# Nanobody variants against endoribonuclease YbeY

The target is endoribonuclease YbeY from an unclassified Chloroflexota bacterium.

Target sequence: MRLGIQVDERFKGGVRESWLQWVVECALSQSAVDRDVEMGIFITDDETVRKLNRDYRGVDEPTDVLSFALTEERSDGESPPFVMPPDGLVRLGEVVVSYPRAAEQAQEKGHIIETEIALLVAHGTLHLLGYDHDRPERERQMRAIEERVLSRVEARGPETGSSDGV

Starting nanobody, numbered sequentially like the target: QVQLQESGGGLVQPGGSLRLSCAASGTDLGVIGMGWYRQAPGKERELVASIGVVFLTYYAESVEGRFTISRDNVKNTLYLQMNSLKPEDTAMYYCRDERSGSWGQGTQVTVSS

Modelled complex:
Amino acid sequence: MRLGIQVDERFKGGVRESWLQWVVECALSQSAVDRDVEMGIFITDDETVRKLNRDYRGVDEPTDVLSFALTEERSDGESPPFVMPPDGLVRLGEVVVSYPRAAEQAQEKGHIIETEIALLVAHGTLHLLGYDHDRPERERQMRAIEERVLSRVEARGPETGSSDGV
Amino acid sequence: QVQLQESGGGLVQPGGSLRLSCAASGTDLGVIGMGWYRQAPGKERELVASIGVVFLTYYAESVEGRFTISRDNVKNTLYLQMNSLKPEDTAMYYCRDERSGSWGQGTQVTVSS
Repeated sequence: MRLGIQVDERFKGGVRESWLQWVVECALSQSAVDRDVEMGIFITDDETVRKLNRDYRGVDEPTDVLSFALTEERSDGESPPFVMPPDGLVRLGEVVVSYPRAAEQAQEKGHIIETEIALLVAHGTLHLLGYDHDRPERERQMRAIEERVLSRVEARGPETGSSDGV
Repeated sequence: QVQLQESGGGLVQPGGSLRLSCAASGTDLGVIGMGWYRQAPGKERELVASIGVVFLTYYAESVEGRFTISRDNVKNTLYLQMNSLKPEDTAMYYCRDERSGSWGQGTQVTVSS
């Protein structure tokens, strides 16, 4: 896996890159992905997310997470079938998270922010893999994977990165 | 219809620099992933660098630290800044719209003493 991570400077103290990598690996391990992949995570503010939502989806509203899939067909139906890149990495796309909205949701749910970001990143990753399309079986699979990721996040606890995982 | 037009190739000495451009029409570069690829004679086309929808960049090991991919969403143009060029960088360079799979016509880069 190749994971690109960008966090706006004002939020860098609130989430670790090693945590995000672990979350993505966890989500991929719970899914049916049999190929090596590349994707990106961008942690930013509501204004940036709103601009991306407007520019990409024509919806001028903020949201907690956006996914920009490279392998998904857009609304115009002109996208070609997926073509394997020469380096053998499947380029899934990018997940964009609003840190302030994640912080609000964490507070409302009684989570630490790292847990809420993990859920949003896992959700976005599954969207890049196509789990939320017009197929009800895929949606059920997505929810099942999300539940397993949450269970693993909670079992790991707030001492993420501790040398003793027992 | 996505249309891509590369420019900026040419002949350069080892250690020199070139900047490739890829002008796009029929798509908005700010909402798609793009890549630069190259094909040397007798070889398969290989990925050199890519840029995602928002921020994500990738570089092949052979060019990392020497090449920089960027884009200008106002001009709808993708760039590849190539520094410290070596003879092994000699190839036809193509831009690709990763969503549509469309290719440009290519621009020749030749690095020779």

All structures and binding effects here are inferred by computation, not observed.

## CDR2 and the flanking loops

The first mutant combines F55S and E98Y. In CDR2, Phe55 lies against the target's Gly4, Ile5, Gln6, Gly40, Ile41 and Phe42, and its backbone hydrogen-bonds to target Glu94. Glu98, in CDR3, grazes target Leu70. The binder with both swaps is a weaker predicted hit than its parent, the best design so far, and cannot be placed reliably. Losing a ring that covers so much strand surface is the likelier cause, though neither swap is tested alone.

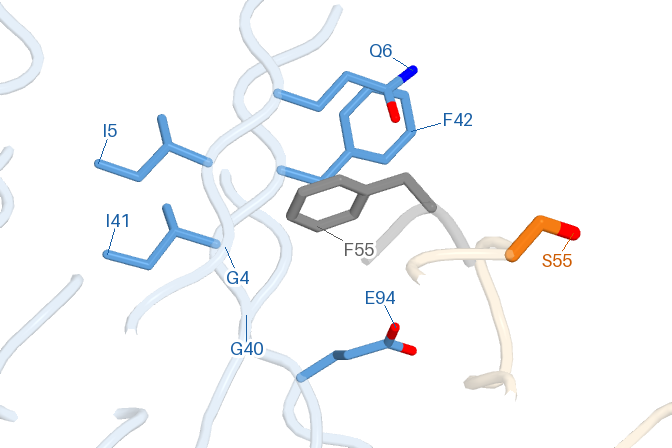
F55S, with the old side chain in gray, the new in orange, and target residues including Gly4, Gly40, Phe42 and Glu94 in blue. Dashes in these pictures mark polar contacts in a single prediction; the discussion ignores those that don't recur across predictions.

Next come V31N and T57K. Val31 in CDR1 rests on the target's helical Tyr56, while Thr57 in CDR2 has no lasting contact. Following these swaps, predicted binding is enhanced, and the mutant becomes the parent. Asn31 still rests on Tyr56 and Lys57 finds no steady partner, so the contacts do not explain the gain.

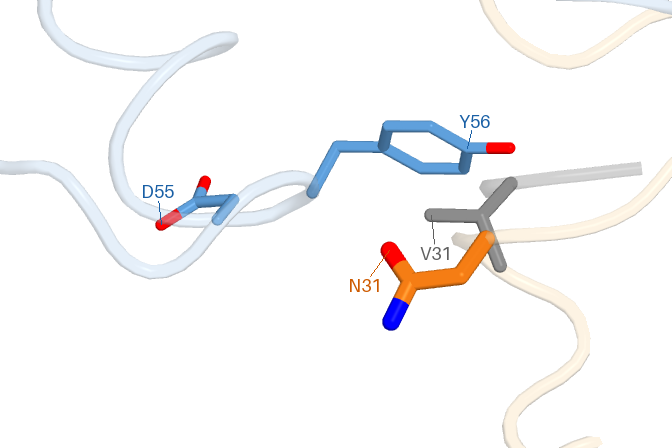
V31N beside target Asp55 and Tyr56.

G101Y replaces a CDR3 glycine that makes no regular contact with the target. Introduce it and the result is a decline in predicted binding. Tyr101 does reach target Arg74, but that contact may not repay the loss of glycine's flexibility or small size.

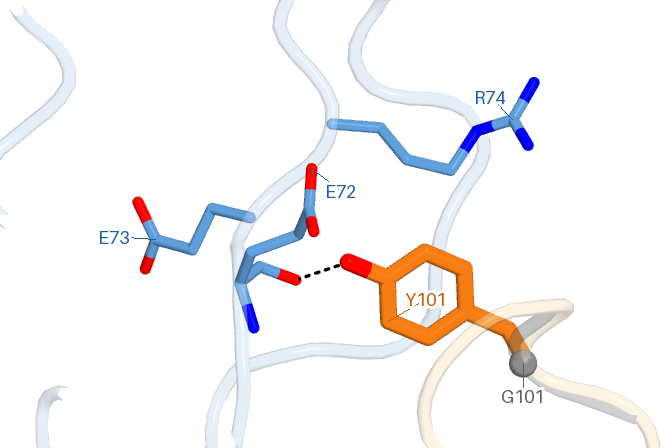
G101Y near target Glu72, Glu73 and Arg74, with the old binder laid onto the new pose.

N31S is paired with V54N. Asn31 leans on target Tyr56. Val54 nestles among the target's Phe42, Leu52, Phe68, Glu94 and Val96, with a backbone hydrogen bond to Glu94. Grafting the pair onto the parent greatly loosens its predicted grip, and no convincing pose emerges. Burying a polar amide in this largely hydrophobic pocket is probably costly, although N31S may contribute.

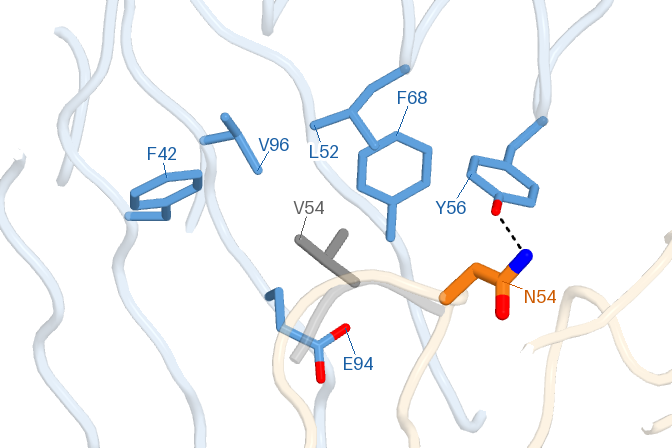
V54N among target Phe42, Leu52, Phe68, Glu94 and Val96.

## The Glu38–Arg91 patch and the Leu70 loop

I32T changes a CDR1 residue with no steady contact, and Y58S a CDR2 tyrosine that only brushes target Arg2 and Glu38. On this target, the computed verdict is a probable improvement, and both swaps are carried forward. Thr32 stays uninvolved, but Ser58 hydrogen-bonds to target Glu38 and Arg91. The framework also joins in, with Tyr37 against target Val83 and Leu47 against Arg91. A compact polar group plausibly suits this charged patch better than a bulky ring, though the two swaps share the result.

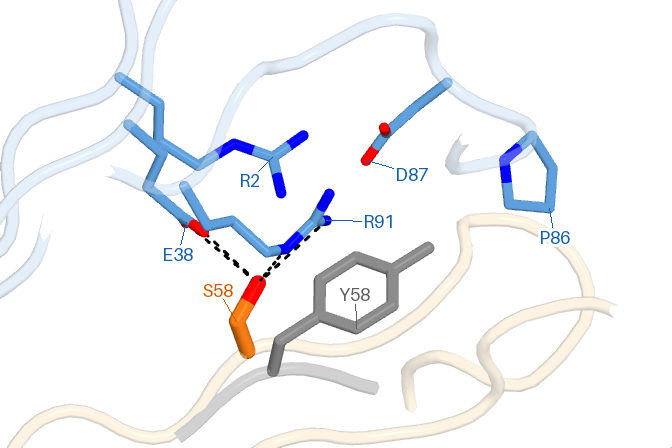
Y58S with target Arg2, Glu38, Pro86, Asp87 and Arg91.

R99F alters a CDR3 arginine that skims target Glu72. Assessed in the model, the binder performs like the parent, which is kept. Phe99 lies against target Thr71 and Glu72, but these polar loop residues probably offer an aromatic ring little reward.

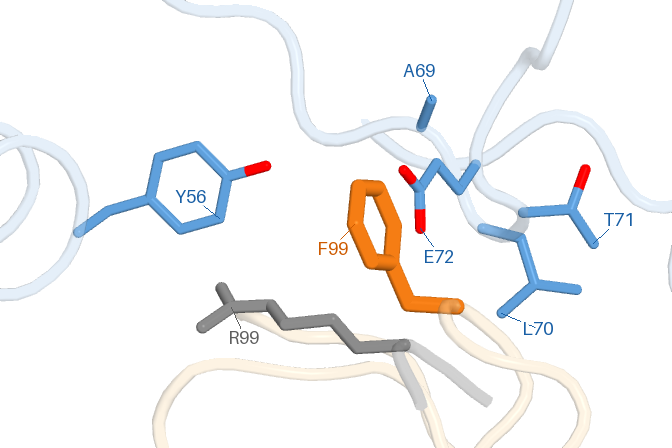
R99F beside target Ala69, Leu70, Thr71 and Glu72.

T32F puts a ring in place of Thr32, which has no stable target partner. This binder is a comparable predicted hit to the parent and is set aside. Phe32 finds no partner either, suggesting that the added bulk stays outside the interface.

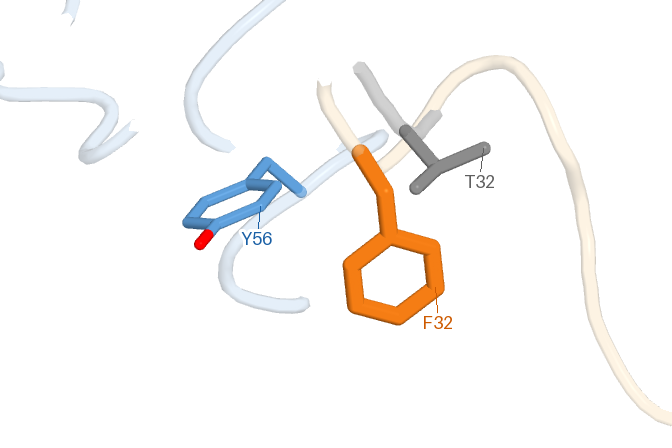
T32F shown with target Tyr56.

T32L is tried with E98D. Thr32 is uninvolved, while Glu98 lightly touches target Leu70, Thr71 and Glu72. Following the two swaps, predicted binding is reduced. Leu32 and Asp98 each just reach Leu70, and binder Ser58 loses its hydrogen bond to target Arg91. Since position 32 tolerates phenylalanine, the shortened acid is the likelier culprit, but it is not isolated.

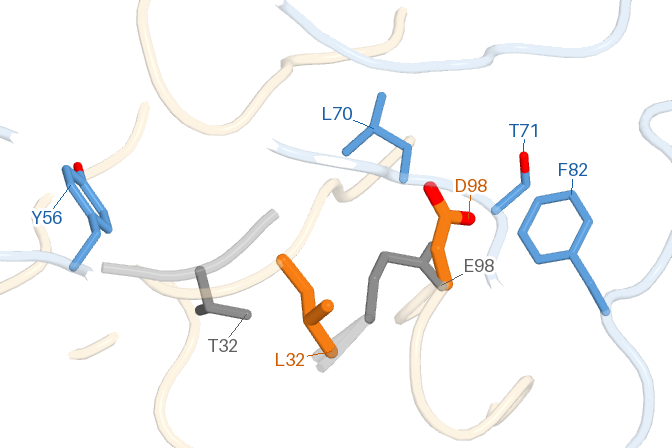
E98D and T32L with target Tyr56, Leu70, Thr71 and Phe82.

T32L returns with G33K, which replaces a CDR1 glycine in glancing contact with target Leu70. Introduce these and predicted binding declines steeply. Leu32 grazes target Tyr56. Lys33 presses on Leu70 and hydrogen-bonds to the backbone of target Ala69 and Leu70, while its own backbone bonds to Tyr56.

The pose shifts, forming further contacts with target Lys51, Asp55 and Gly93. However, binder Tyr37 leaves Val83, Leu47 leaves Arg91, and Val54 leaves Leu52. The long lysine may lever the nanobody out of a better fit.

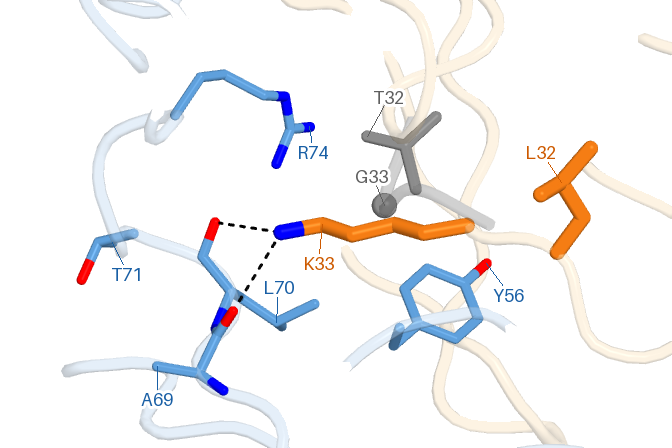
G33K and T32L with target Tyr56, Ala69, Leu70, Thr71 and Arg74.

## The strand surface and Tyr56

N31Y accompanies L56V. Asn31 sits on target Tyr56, while the binder's Leu56 covers target Met39, Gly40 and Glu94 and bonds to Glu94 through its backbone. Grafting both onto the parent sharply weakens its modelled grip, leaving no trustworthy pose. Shorter, β-branched valine may fail to reach across the strand, or tyrosine may crowd CDR1; this mutant cannot separate the two.

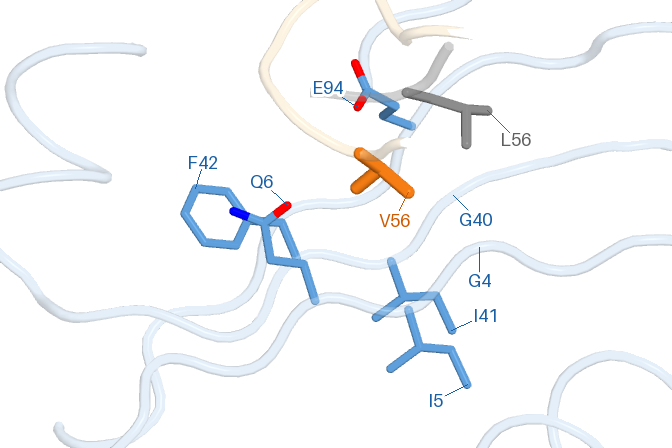
L56V with target residues including Gly4, Gly40, Ile41, Phe42 and Glu94.

G52S and S58T both fall in CDR2. Gly52 just meets target Leu70 and Glu94, and Ser58 hydrogen-bonds to target Glu38 and Arg91. The computed effect on this target is a probable impairment, and a large one. Ser52 contacts and hydrogen-bonds to Glu94, while Thr58 keeps the Glu38 bond but merely rests on Arg91. Binder Leu47 loses Arg91, and Val54 loses target Val96. Extra bulk at either site could unseat CDR2, outweighing the new bond.

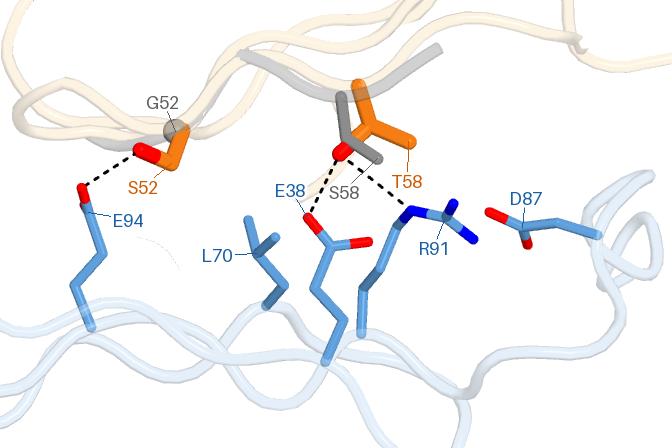
S58T and G52S with target Glu38, Leu70, Asp87, Arg91 and Glu94.

N31L and G33A act where Asn31 meets target Tyr56 and Gly33 grazes target Leu70. Assessed together, they give a binder predicted to perform like the parent, which stays. Leu31 covers target Asp55 as well as Tyr56, Ala33 settles against Leu70, and binder Glu64 forms a salt bridge with target Arg2. These additions bring no net gain, but position 33 apparently has room for a methyl group.

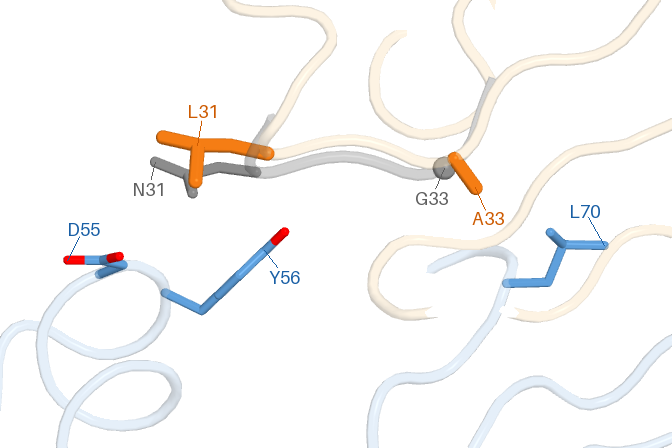
N31L and G33A with target Asp55, Tyr56 and Leu70.

## The loop edges and both ends of CDR2

T32S and R99S shrink the uninvolved Thr32 and the Arg99 that skims target Glu72. The resulting binder is a comparable hit to the parent in the model and is not adopted. Ser32 has no steady contact, and Ser99 only brushes target Leu70, Thr71, Glu72 and Pro80. Neither side chain seems to contribute much in this pose.

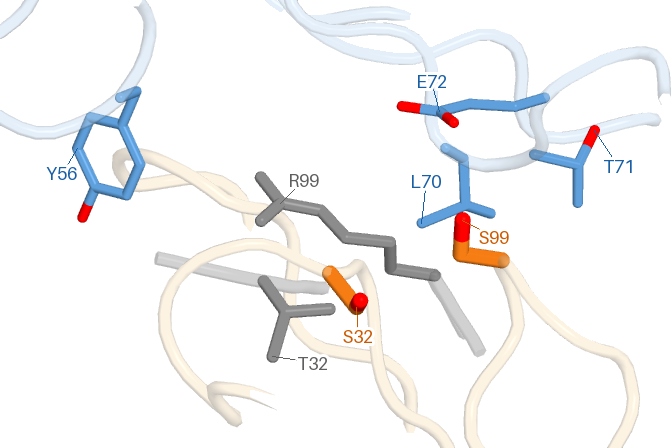
R99S and T32S with target Tyr56, Leu70, Thr71 and Glu72.

S58N replaces the serine that hydrogen-bonds to target Glu38 and Arg91. Following this swap, predicted binding is enhanced, and the mutant becomes the parent. Asn58 keeps the Glu38 bond and lies against target Arg2. The pose shifts: binder Tyr37 trades target Val83 for Pro86 and a hydrogen bond to Arg91, Leu47 releases Arg91, and Leu56 gains target Gly4. The amide's longer reach plausibly allows this new seating while preserving the bond to the acid.

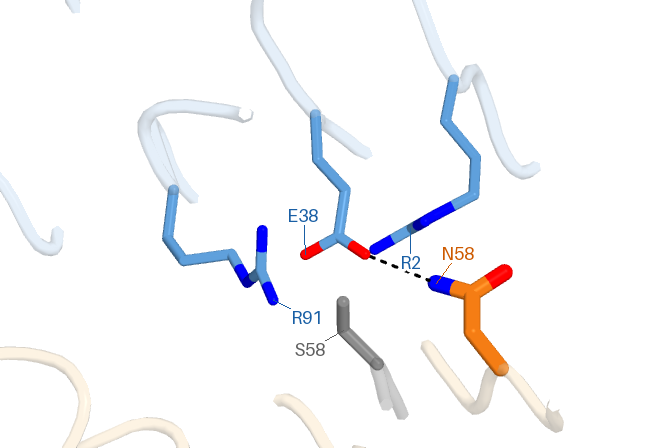
S58N with target Arg2, Glu38 and Arg91.

V53Y and V54H change adjacent CDR2 valines. Val53 contacts target Tyr56 and Phe68, Val54 fills the pocket lined by target Phe42, Leu52, Phe68 and Val96, and both backbones bond to Glu94. Introduce the two rings and predicted binding falls heavily.

The backbone bonds survive. Tyr53 spreads over target Phe68, Ala69, Leu70 and Glu94, bonding to the Ala69 backbone. His54 touches Leu52, Tyr56 and Phe68 but no longer Phe42 or Val96, and binder Phe55 loses target Gly4. The larger, more polar pair probably keeps the loop from seating fully.

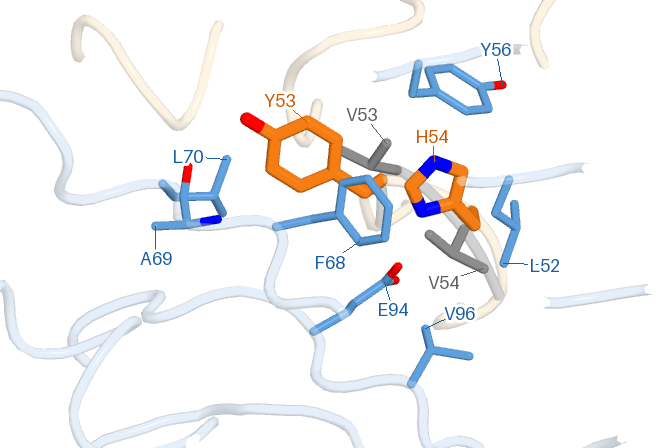
V54H and V53Y with target residues including Leu52, Tyr56, Phe68, Glu94 and Val96.

S50A removes the hydroxyl from a CDR2 serine that scarcely touches target Glu38. Grafting it onto the parent greatly loosens the predicted grip. Ala50 grazes target Arg91, and binder Glu98 even gains a salt bridge to it, so the contacts leave the loss unexplained. The hydroxyl may support the loop's shape or its polar surroundings.

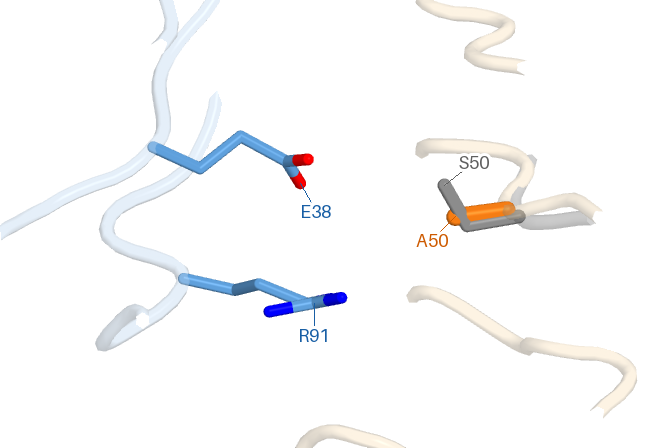
S50A with target Glu38 and Arg91.

E98Y and G101F change CDR3, where Glu98 now lies against target Arg91 and Gly101 brushes target Val83. The computed verdict on this target is a probable impairment, so the parent stands. Tyr98 stays against Arg91, and Phe101 makes no lasting contact. Binder Tyr37 loses its hydrogen bond to Arg91, and Leu56 loses target Gly40. Removing an acid beside an arginine may hurt, as may replacing the glycine, given the earlier result with G101Y.

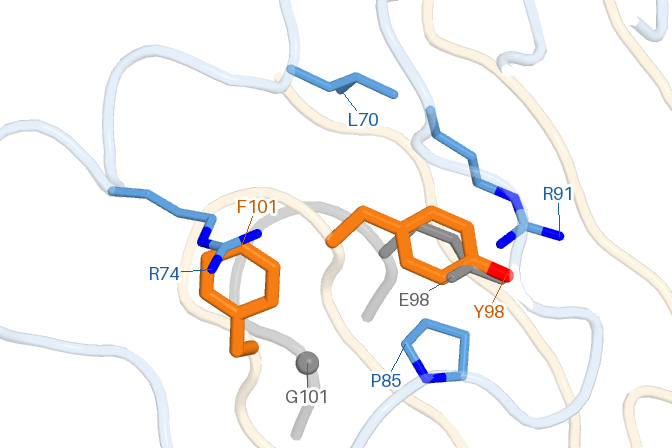
E98Y and G101F with target Leu70, Arg74, Pro85 and Arg91.

## The whole interface

The best design is the S58N mutant, which differs from the start by V31N, I32T, T57K and Y58N. It is predicted to bind far better than the starting nanobody, with a confidently modelled interface.

Final sequence: QVQLQESGGGLVQPGGSLRLSCAASGTDLGNTGMGWYRQAPGKERELVASIGVVFLKNYAESVEGRFTISRDNVKNTLYLQMNSLKPEDTAMYYCRDERSGSWGQGTQVTVSS

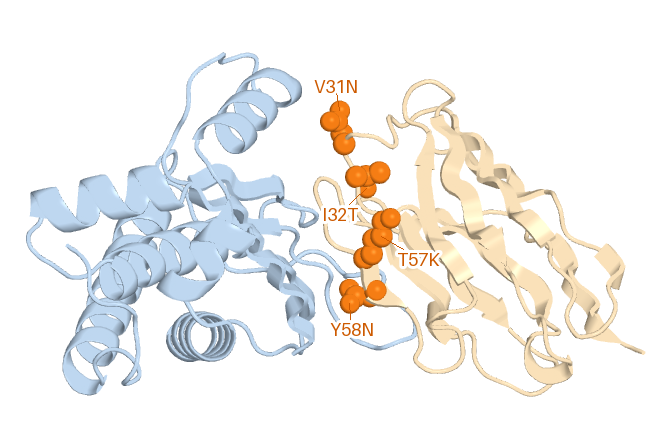
The final complex, with the target in pale blue, the binder in pale orange and side chains that differ from the start as orange spheres.

The predictions favor a hydrophobic CDR2 core at positions 53–56, whose backbone hydrogen-bonds to target Glu94. Compact valines suit 53 and 54, against target Tyr56 and Phe68 and in the Phe42–Leu52–Val96 pocket. Phe55 and Leu56 spread over the strand surface around target Gly4 and Gly40. Every mutant touching this stretch fares worse, although each carries two swaps.

Beside the core, the models prefer a modest polar side chain at 58 that bonds to target Glu38, with asparagine the best tried, and serine over alanine at 50. Around the rim, binder Tyr37 and Glu98 meet target Arg91, while Tyr37, Arg96 and Trp103 cover the target's Pro85–Pro86 loop. Binder Arg99 engages target Ala69 and Leu70, and the Gly30 backbone bonds to target Tyr56. Positions 32 and 99 look tolerant, though they were varied only before the pose shift with S58N.

The predictions argue against shrinking the core's hydrophobic residues or making them polar, and against an aromatic ring at 101. More tentatively, they favor keeping Gly52, Glu98 and a small residue at 33. Extra contacts at the edges tend not to pay when they come with a disturbed CDR2 fit.